The target is CutA, a divalent-cation tolerance protein from Gammaproteobacteria. The site on it combines helical surfaces, a strand region bearing aromatic side chains, and loops between them. The binder is a helical minibinder of 78 residues. Every structure and binding effect described here is a computational prediction, and none has been measured in an experiment.

Target sequence: MQDQYALLVLTTCPDKDTAVSIADVLVQEGLAACVQISAPVQSVYRWQGKVCIETEVQLFIKCHTSGYDALQQRLLSLHPYELPEIIALKLDRGLPGYLDWIKETTHP

Starting binder: GPYDNLTDAEALRVLRAAARLSESAKEEIREIFGRAAGVIDRLFAKLNAGTIPDSEALEIYRVNRRRIIRVFEEFGIQ

This is the structural model for those sequences.
């Protein structure tokens, strides 16, 4: 993929302290322009043959295609889970100044 | 606790000692932390293999500090 655009990347963490630490690394290193961290959510999922219900926090990561591979690798290195949720959505539209800000602020 | 104010050198020493815990102890860690044990397993494996720079190991430790300190406390790592 050679087109450049802004992304919303989703990942969850088991607690706020871990989420804040990861967000700080991603922003300080220019891999993400912004990270929002949710209030606690209930996650229902299957893991190792069992249905689990856990409290997690969701990270909403605004970044750019130019740094996505580096962001994914950094996130994998720090993330507590063996198989973390890391999924990216293309931002189809947004306030142009805000989208420009994401591009300018993301510099791996 | 005895692990609250480790220097970087002390944290690396304790991390390396913890990485050498028995497989039985490592299974206990997986029972305690479930999915969140993944980072601990990966860190210990890399420490034992000598394939992780000190700065990277310290960073993983800092991001996951509370869980990793709980391991130190649970097993009395020296």
């Amino acid at each position: 993929m050679q087109d450049q655009y802004a992304l919303l990347v989703l990942t969850t963490c088991p607690d706020k302290d871990t989420a804040v630490s990861i967000a700080d690394v991603l922003v300080q290193e220019g891999l993400a322009a912004c990270v929002q961290i949710s209030a606690p959510v209930q996650s229902v999922y299957r893991w190792q043959g069992k249905v689990c219900i856990e409290t997690e926090v969701q990270l909403f990561i605004k970044c750019h295609t130019s740094g996505y591979d580096a962001l994914q690798q950094r996130l994998l290195s720090l993330h507590p889970y063996e198989l973390p949720e890391i999924i990216a959505l293309k931002l189809d539209r947004g306030l142009p100044g805000y989208l420009d800000w994401i591009k300018e602020t993301t510099h791996p | 606790g005895p692990y609250d104010n480790l220097t970087d050198a002390e944290a690396l020493r304790v991390l390396r000692a913890a990485a050498r815990l028995s497989e039985s102890a490592k299974e206990e860690i997986r029972e305690i932390f479930g999915r969140a044990a993944g980072v601990i397993d990966r860190l210990f494996a890399k420490l034992n293999a000598g394939t992780i720079p000190d700065s990277e190991a310290l960073e993983i430790y800092r991001v996951n500090r509370r869980r990793i300190i709980r391991v130190f406390e649970e097993f009395g790592i020296q």

At the centre of the site is the target's His79–Pro80–Tyr81–Glu82 loop, which follows a helix containing Arg74, Leu76, Ser77 and Leu78. Another target helix runs through Asp17, Thr18, Ser21, Ile22, Val25 and Glu29, while strands supply Tyr45, Trp47 and Glu56. Each design is made from the best so far, called the baseline, and compared with it. Mutations are always in the binder.

What happens with Val39→Trp and Arg42→Gln? Both sit in the binder's second helix. Val39 rests against the target's His79 and Pro80, and Arg42 hydrogen-bonds to the backbone of target Leu76, His79 and Tyr81.

Result: The pair is predicted to destabilize the complex severely, and no reliable binding arrangement emerges. Tryptophan may be too bulky here, and glutamine lacks arginine's reach and charge. Either could be responsible.

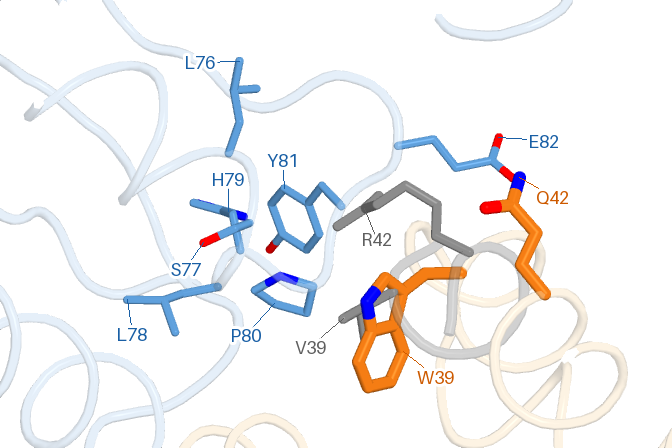
Val39→Trp and Arg42→Gln beside target residues Leu76 to Glu82, with old side chains in gray, new ones in orange and target residues in blue. Only one of the repeated predictions is pictured each time, with dashes for its possible hydrogen bonds; the text goes by what most predictions agree on, which may be fewer bonds.

How does the binder respond to Ala36→Gly with Val39→Arg? Ala36, in the loop before the second helix, only grazes the target's Pro14, Pro80 and Tyr81. Val39 lies against target His79 and Pro80.

Result: This design is expected to be a weaker binder. Arg39 bonds to the target backbone at Leu76, Ser77, His79 and Tyr81, and the binder's Arg35 gains hydrogen bonds. However, the binder's Arg42 loses its bonds to Leu76 and His79, and its Gly38 lets go of Pro80. The arginines seem to compete for the same backbone, though the glycine may also cost something.

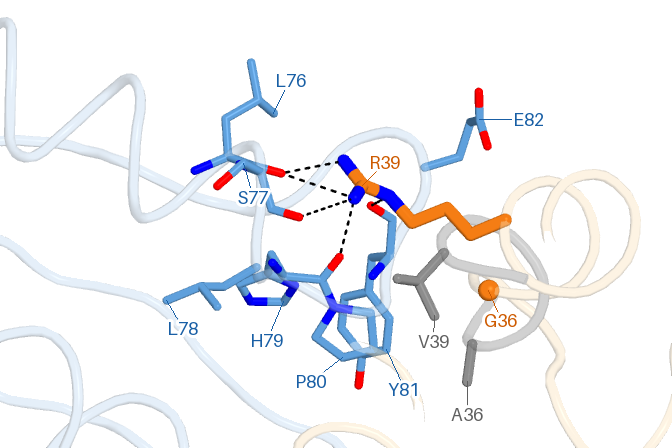
Val39→Arg and Ala36→Gly, shown with target residues Leu76 to Glu82.

What about Arg35→Lys, Ala36→Asn and Arg66→Lys together? In the binder's loop, Arg35 lies against the target's Tyr45, Trp47 and Tyr81 and forms a salt bridge with target Glu56, while Ala36 makes only light contact. Arg66, in the third helix, pairs with target Asp17.

Result: Binding is predicted to be greatly impaired, with no dependable placement of the binder. Lysine keeps the charge but lacks arginine's flat guanidinium group, which suits aromatic neighbours. That is only one candidate explanation, since asparagine could also disturb the loop.

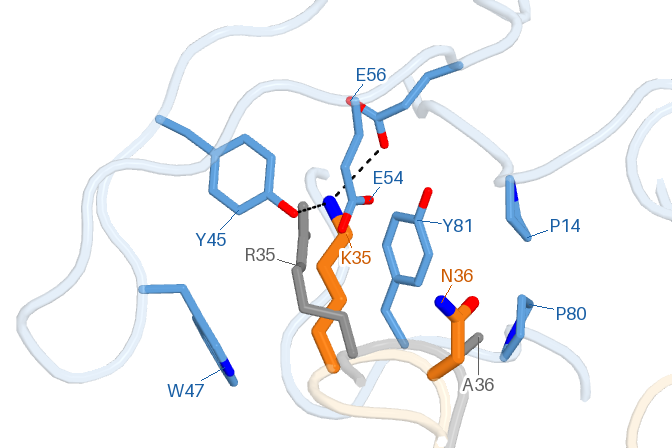
Arg35→Lys and Ala36→Asn near target Pro14, Tyr45, Trp47, Glu56, Pro80 and Tyr81.

What do Ala17→Glu and Ala36→Pro do? Ala17, in the binder's first helix, has no lasting contact with the target. Ala36 brushes target Pro14, Pro80 and Tyr81.

Result: They are predicted to diminish binding sharply, leaving the complex poorly defined. Proline restricts the backbone and might bend the loop out of shape, but an effect of Glu17 on the binder's fold cannot be excluded.

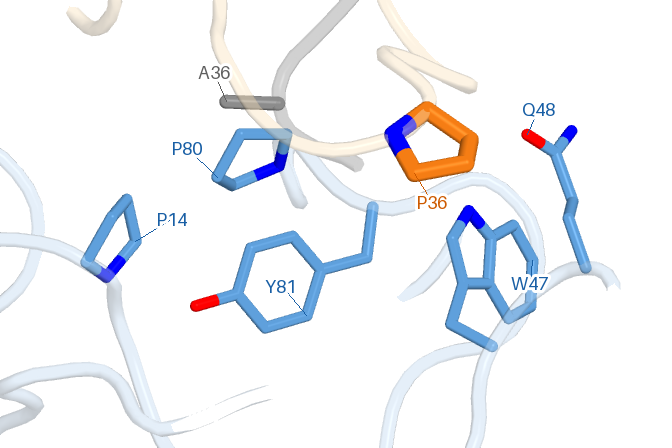
Ala36→Pro laid onto the earlier design's pose, near target Pro14, Trp47, Gln48, Pro80 and Tyr81.

What does Ala36→Ser do alone? It adds a hydroxyl to the methyl group that skims the target's Pro14, Pro80 and Tyr81.

Result: A much weaker binder is expected, and the model finds no convincing way to dock it. Alanine's faint contacts hardly explain so large an effect. A polar group may be unwelcome among these rings, or the loop's shape may depend on alanine.

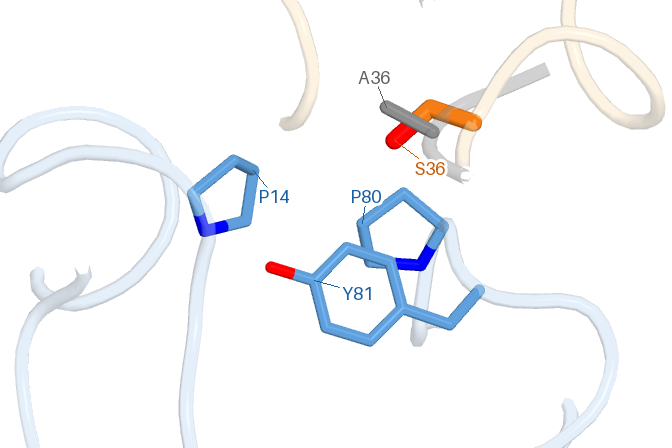
Ala36→Ser with target Pro14, Pro80 and Tyr81.

How do Val39→Ala and Glu56→Asp fare? Val39 contacts target His79 and Pro80, with a backbone hydrogen bond to the latter. The binder's Glu56, in its third helix, just reaches target Ser77.

Result: The pair is predicted to improve binding, and both mutations enter the baseline. Ala39 keeps the bond and contact with Pro80, Asp56 has no steady partner, and the binder's Arg35 gains a backbone hydrogen bond with target Glu82. A smaller residue at 39 may let the binder settle closer to the target loop, although neither mutation is tested alone.

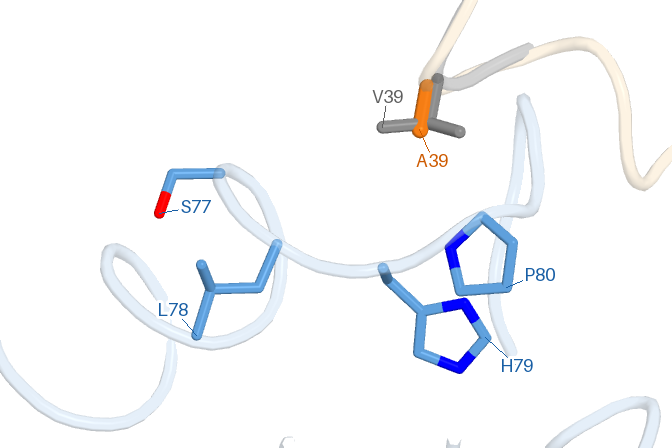
Val39→Ala next to target Ser77, Leu78, His79 and Pro80.

What follows from Asp41→Thr and Arg70→Glu? These positions, in the binder's second and third helices respectively, have no regular contact with the target.

Result: The combination is predicted to impair binding. Neither new residue engages the target, so contacts offer no explanation. Glu70 might be disfavored at a distance by the target's acidic Asp15 and Asp17.

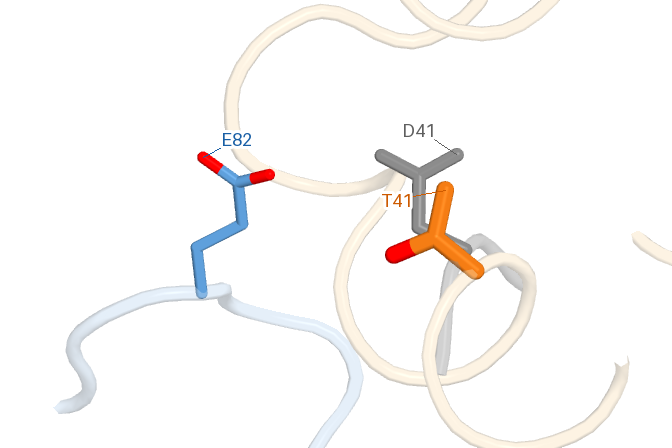
Asp41→Thr, shown with target Glu82.

Does Ile69→Arg make a difference? Ile69 is in the binder's third helix and makes no sustained contact with the target.

Result: Predicted binding is essentially unchanged, and the baseline keeps isoleucine. Arg69 also stays clear of the target, which probably explains why such a different side chain matters so little.

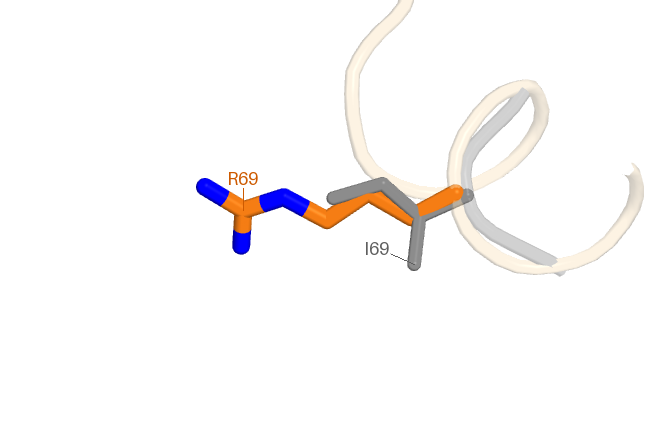
Ile69→Arg, with no target residue close enough to be drawn.

How does Ala36→Ser behave in the baseline that carries Ala39 and Asp56? Here Ala36 sits against the target's Tyr81.

Result: Serine is again predicted to diminish binding, though this time the complex remains well defined. Ser36 still meets Tyr81, and the binder's Arg66 gains a salt bridge with target Asp15. The contacts do not account for the loss, but serine now trails alanine in both backgrounds.

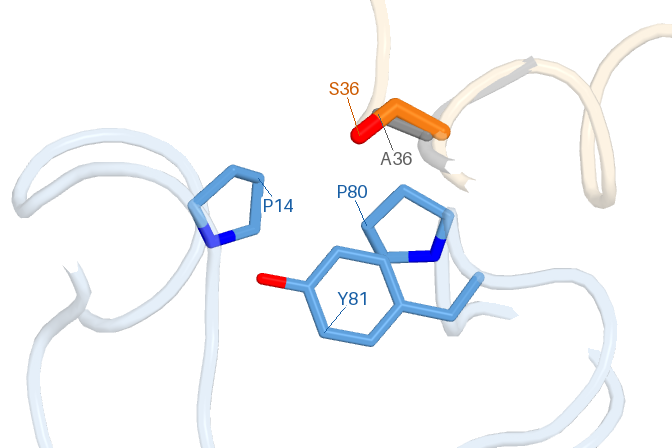
Ala36→Ser beside target Pro14, Pro80 and Tyr81.

What is the effect of Arg42→Tyr? Arg42 reaches from the binder's second helix to the backbone of target Leu76, His79 and Tyr81.

Result: This single mutation is predicted to destabilize the complex drastically, and no trustworthy arrangement is found. Backbone carbonyls at the end of a helix suit a positive group that donates several hydrogen bonds. Tyrosine's rigid ring and lone hydroxyl probably cannot fill that role.

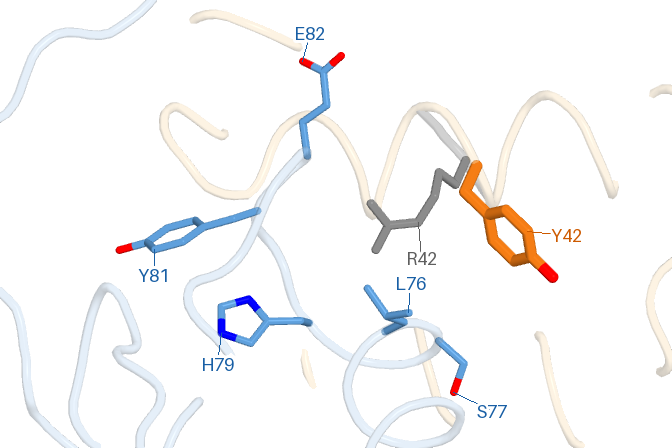
Arg42→Tyr laid onto the earlier design's pose, with target Leu76, Ser77, His79, Tyr81 and Glu82.

And Arg42→Ile with Arg66→Glu? Arg42 bonds to the target backbone around His79, and Arg66 forms a salt bridge with target Asp17.

Result: The design is expected to be a far weaker binder, with no clear position on the target. Isoleucine's side chain cannot hydrogen-bond, and Glu66 would put like charges together. Their shares cannot be separated, but the outcome fits the other replacements of Arg42.

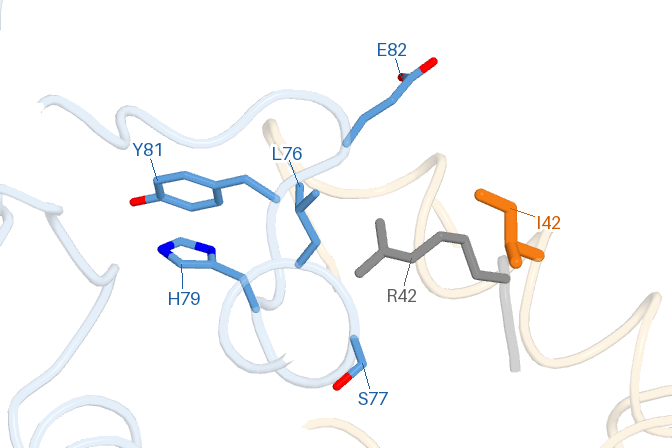
Arg42→Ile laid onto the earlier design's pose, near target Leu76, Ser77, His79, Tyr81 and Glu82.

What does Ala36→Gly do by itself? It removes the methyl group that rests on the target's Tyr81.

Result: Binding is predicted to diminish steeply, and the docking becomes uncertain. Glycine gives up a nonpolar contact and may loosen the loop that presents the binder's Arg35. Since larger residues also fare poorly, this position seems to call for something both small and nonpolar.

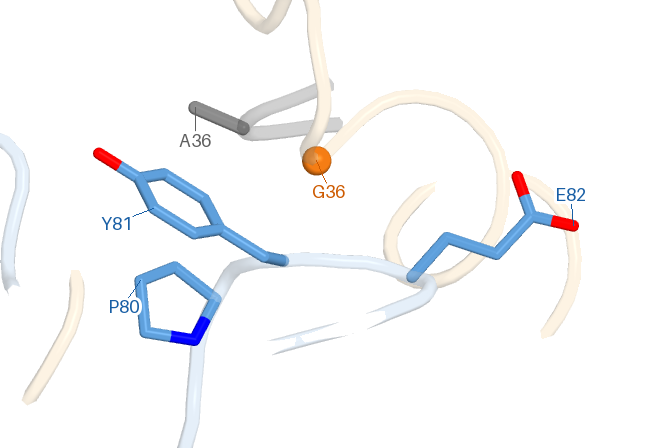
Ala36→Gly with target Pro80, Tyr81 and Glu82.

What comes of Pro2→Arg, Val14→Leu and Glu59→Ile? Pro2, near the binder's N terminus, and Val14, in its first helix, have no steady target contacts. Glu59, in the third helix, pairs with target Arg74 and leans on Leu78, but also sits near the target's like-charged Glu29.

Result: The trio is predicted to boost binding and joins the baseline. Ile59 rests against target Val25, and the binder's Asp56 takes over the salt bridge to Arg74. Binder Arg35 gains a hydrogen bond to target Tyr45, and binder Arg66 a salt bridge to target Asp15. Trading repulsion for hydrophobic contact is a plausible cause, though Arg2 and Leu14 may contribute without touching the target.

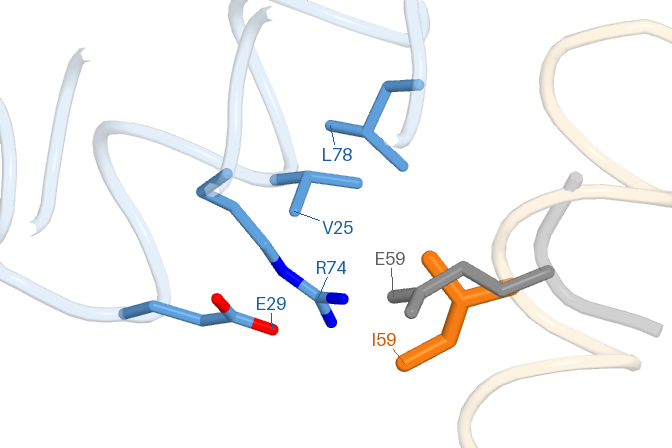
Glu59→Ile among target Val25, Glu29, Arg74 and Leu78.

What happens with Val63→Glu? Val63, a turn further along the binder's third helix, nestles against the target's Ser21, Ile22 and Leu78.

Result: The mutation is predicted to impair binding severely, and the model cannot place the binder with confidence. This patch is largely nonpolar, so glutamate would probably have to shed its water without gaining a charged partner.

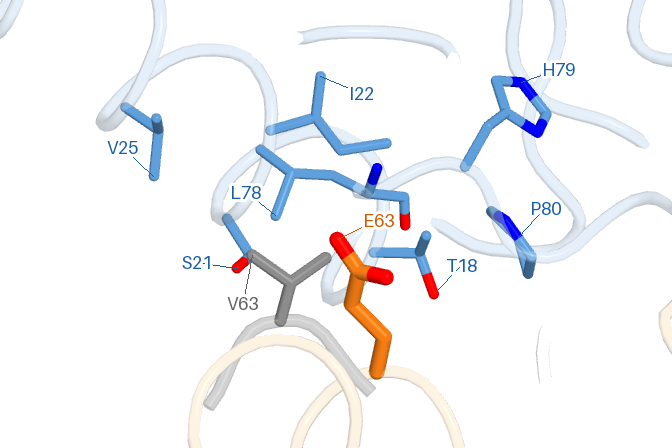
Val63→Glu facing target Thr18, Ser21, Ile22, Val25, Leu78, His79 and Pro80.

How does Asp41→Thr fare alone? Asp41, in the binder's second helix, still has no regular partner on the target.

Result: A stronger binder is expected, and Thr41 is carried forward. It makes no lasting contact either, so the interface does not explain the gain. Removing a negative charge might help against this acidic site. The result casts suspicion on Arg70→Glu in the earlier pairing, although the baseline has changed since then.

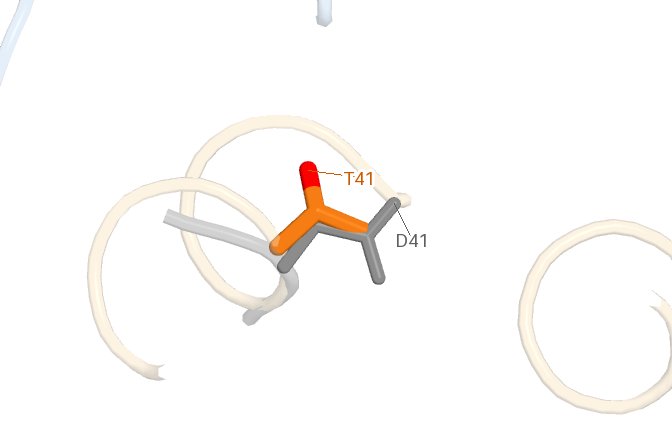
Asp41→Thr, with no target residue near enough to appear.

What about Ala39→Met with Asn64→Tyr? Ala39 shares a backbone hydrogen bond with the target's Pro80. Asn64, in the binder's third helix, bonds to the backbone of target Leu78.

Result: A large destabilization of the complex is predicted, with no credible bound arrangement. Methionine may crowd the target loop, and tyrosine is unlikely to reproduce asparagine's short-range bond. Either or both could be at fault.

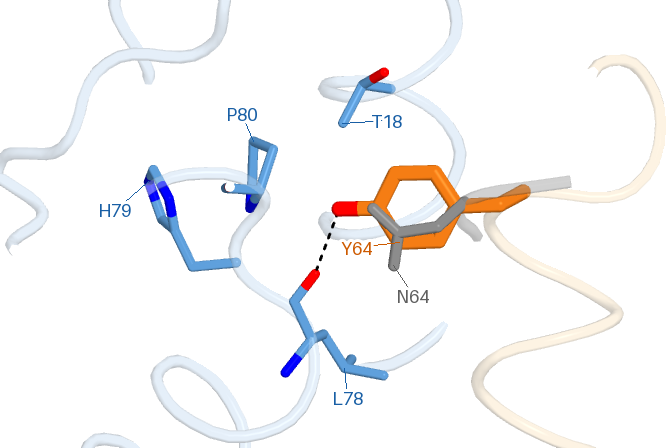
Asn64→Tyr laid onto the earlier design's pose, with target Thr18, Leu78, His79 and Pro80.

The best design overall carries Pro2→Arg, Val14→Leu, Val39→Ala, Asp41→Thr, Glu56→Asp and Glu59→Ile. It is expected to be a much stronger binder than the starting design, and its interface is modelled with confidence.

Final binder: GRYDNLTDAEALRLLRAAARLSESAKEEIREIFGRAAGAITRLFAKLNAGTIPDSDALIIYRVNRRRIIRVFEEFGIQ

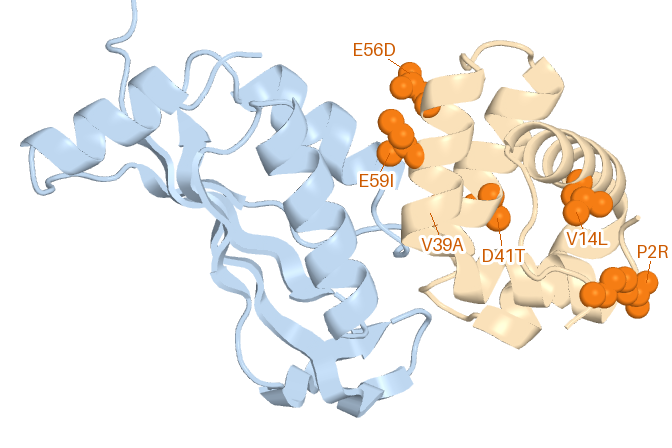
The whole final complex, with the target in pale blue, the binder in pale orange and the side chains that differ from the start as orange spheres.

For this target, the predictions favor a binder that holds the backbone from Leu76 to Glu82. The binder's Arg42 and Asn64 do this with their side chains, and its Gly38 and Ala39 bond to Pro80 through their own backbone. Binder Arg35 lies among the target's Tyr45, Trp47 and Tyr81 and pairs with target Glu56, while alanine is the preferred residue at binder position 36, against Tyr81.

Along the binder's third helix, the predictions favor nonpolar side chains in the middle: Ile59 on target Val25, Ile60 on Ser77, and Val63 on Ser21 and Ile22. Complementary charges flank them, with binder Asp56 meeting target Arg74, and binder Arg67 meeting target Asp15 and Thr18. The clearest changes to avoid are replacing Arg42, putting glycine or serine at 36, and placing an acid at 63. Large residues at 39, the loss of Arg35 or Asn64, and acids at 59, 66 or 70 also look unfavorable, though that evidence comes only from combined mutations.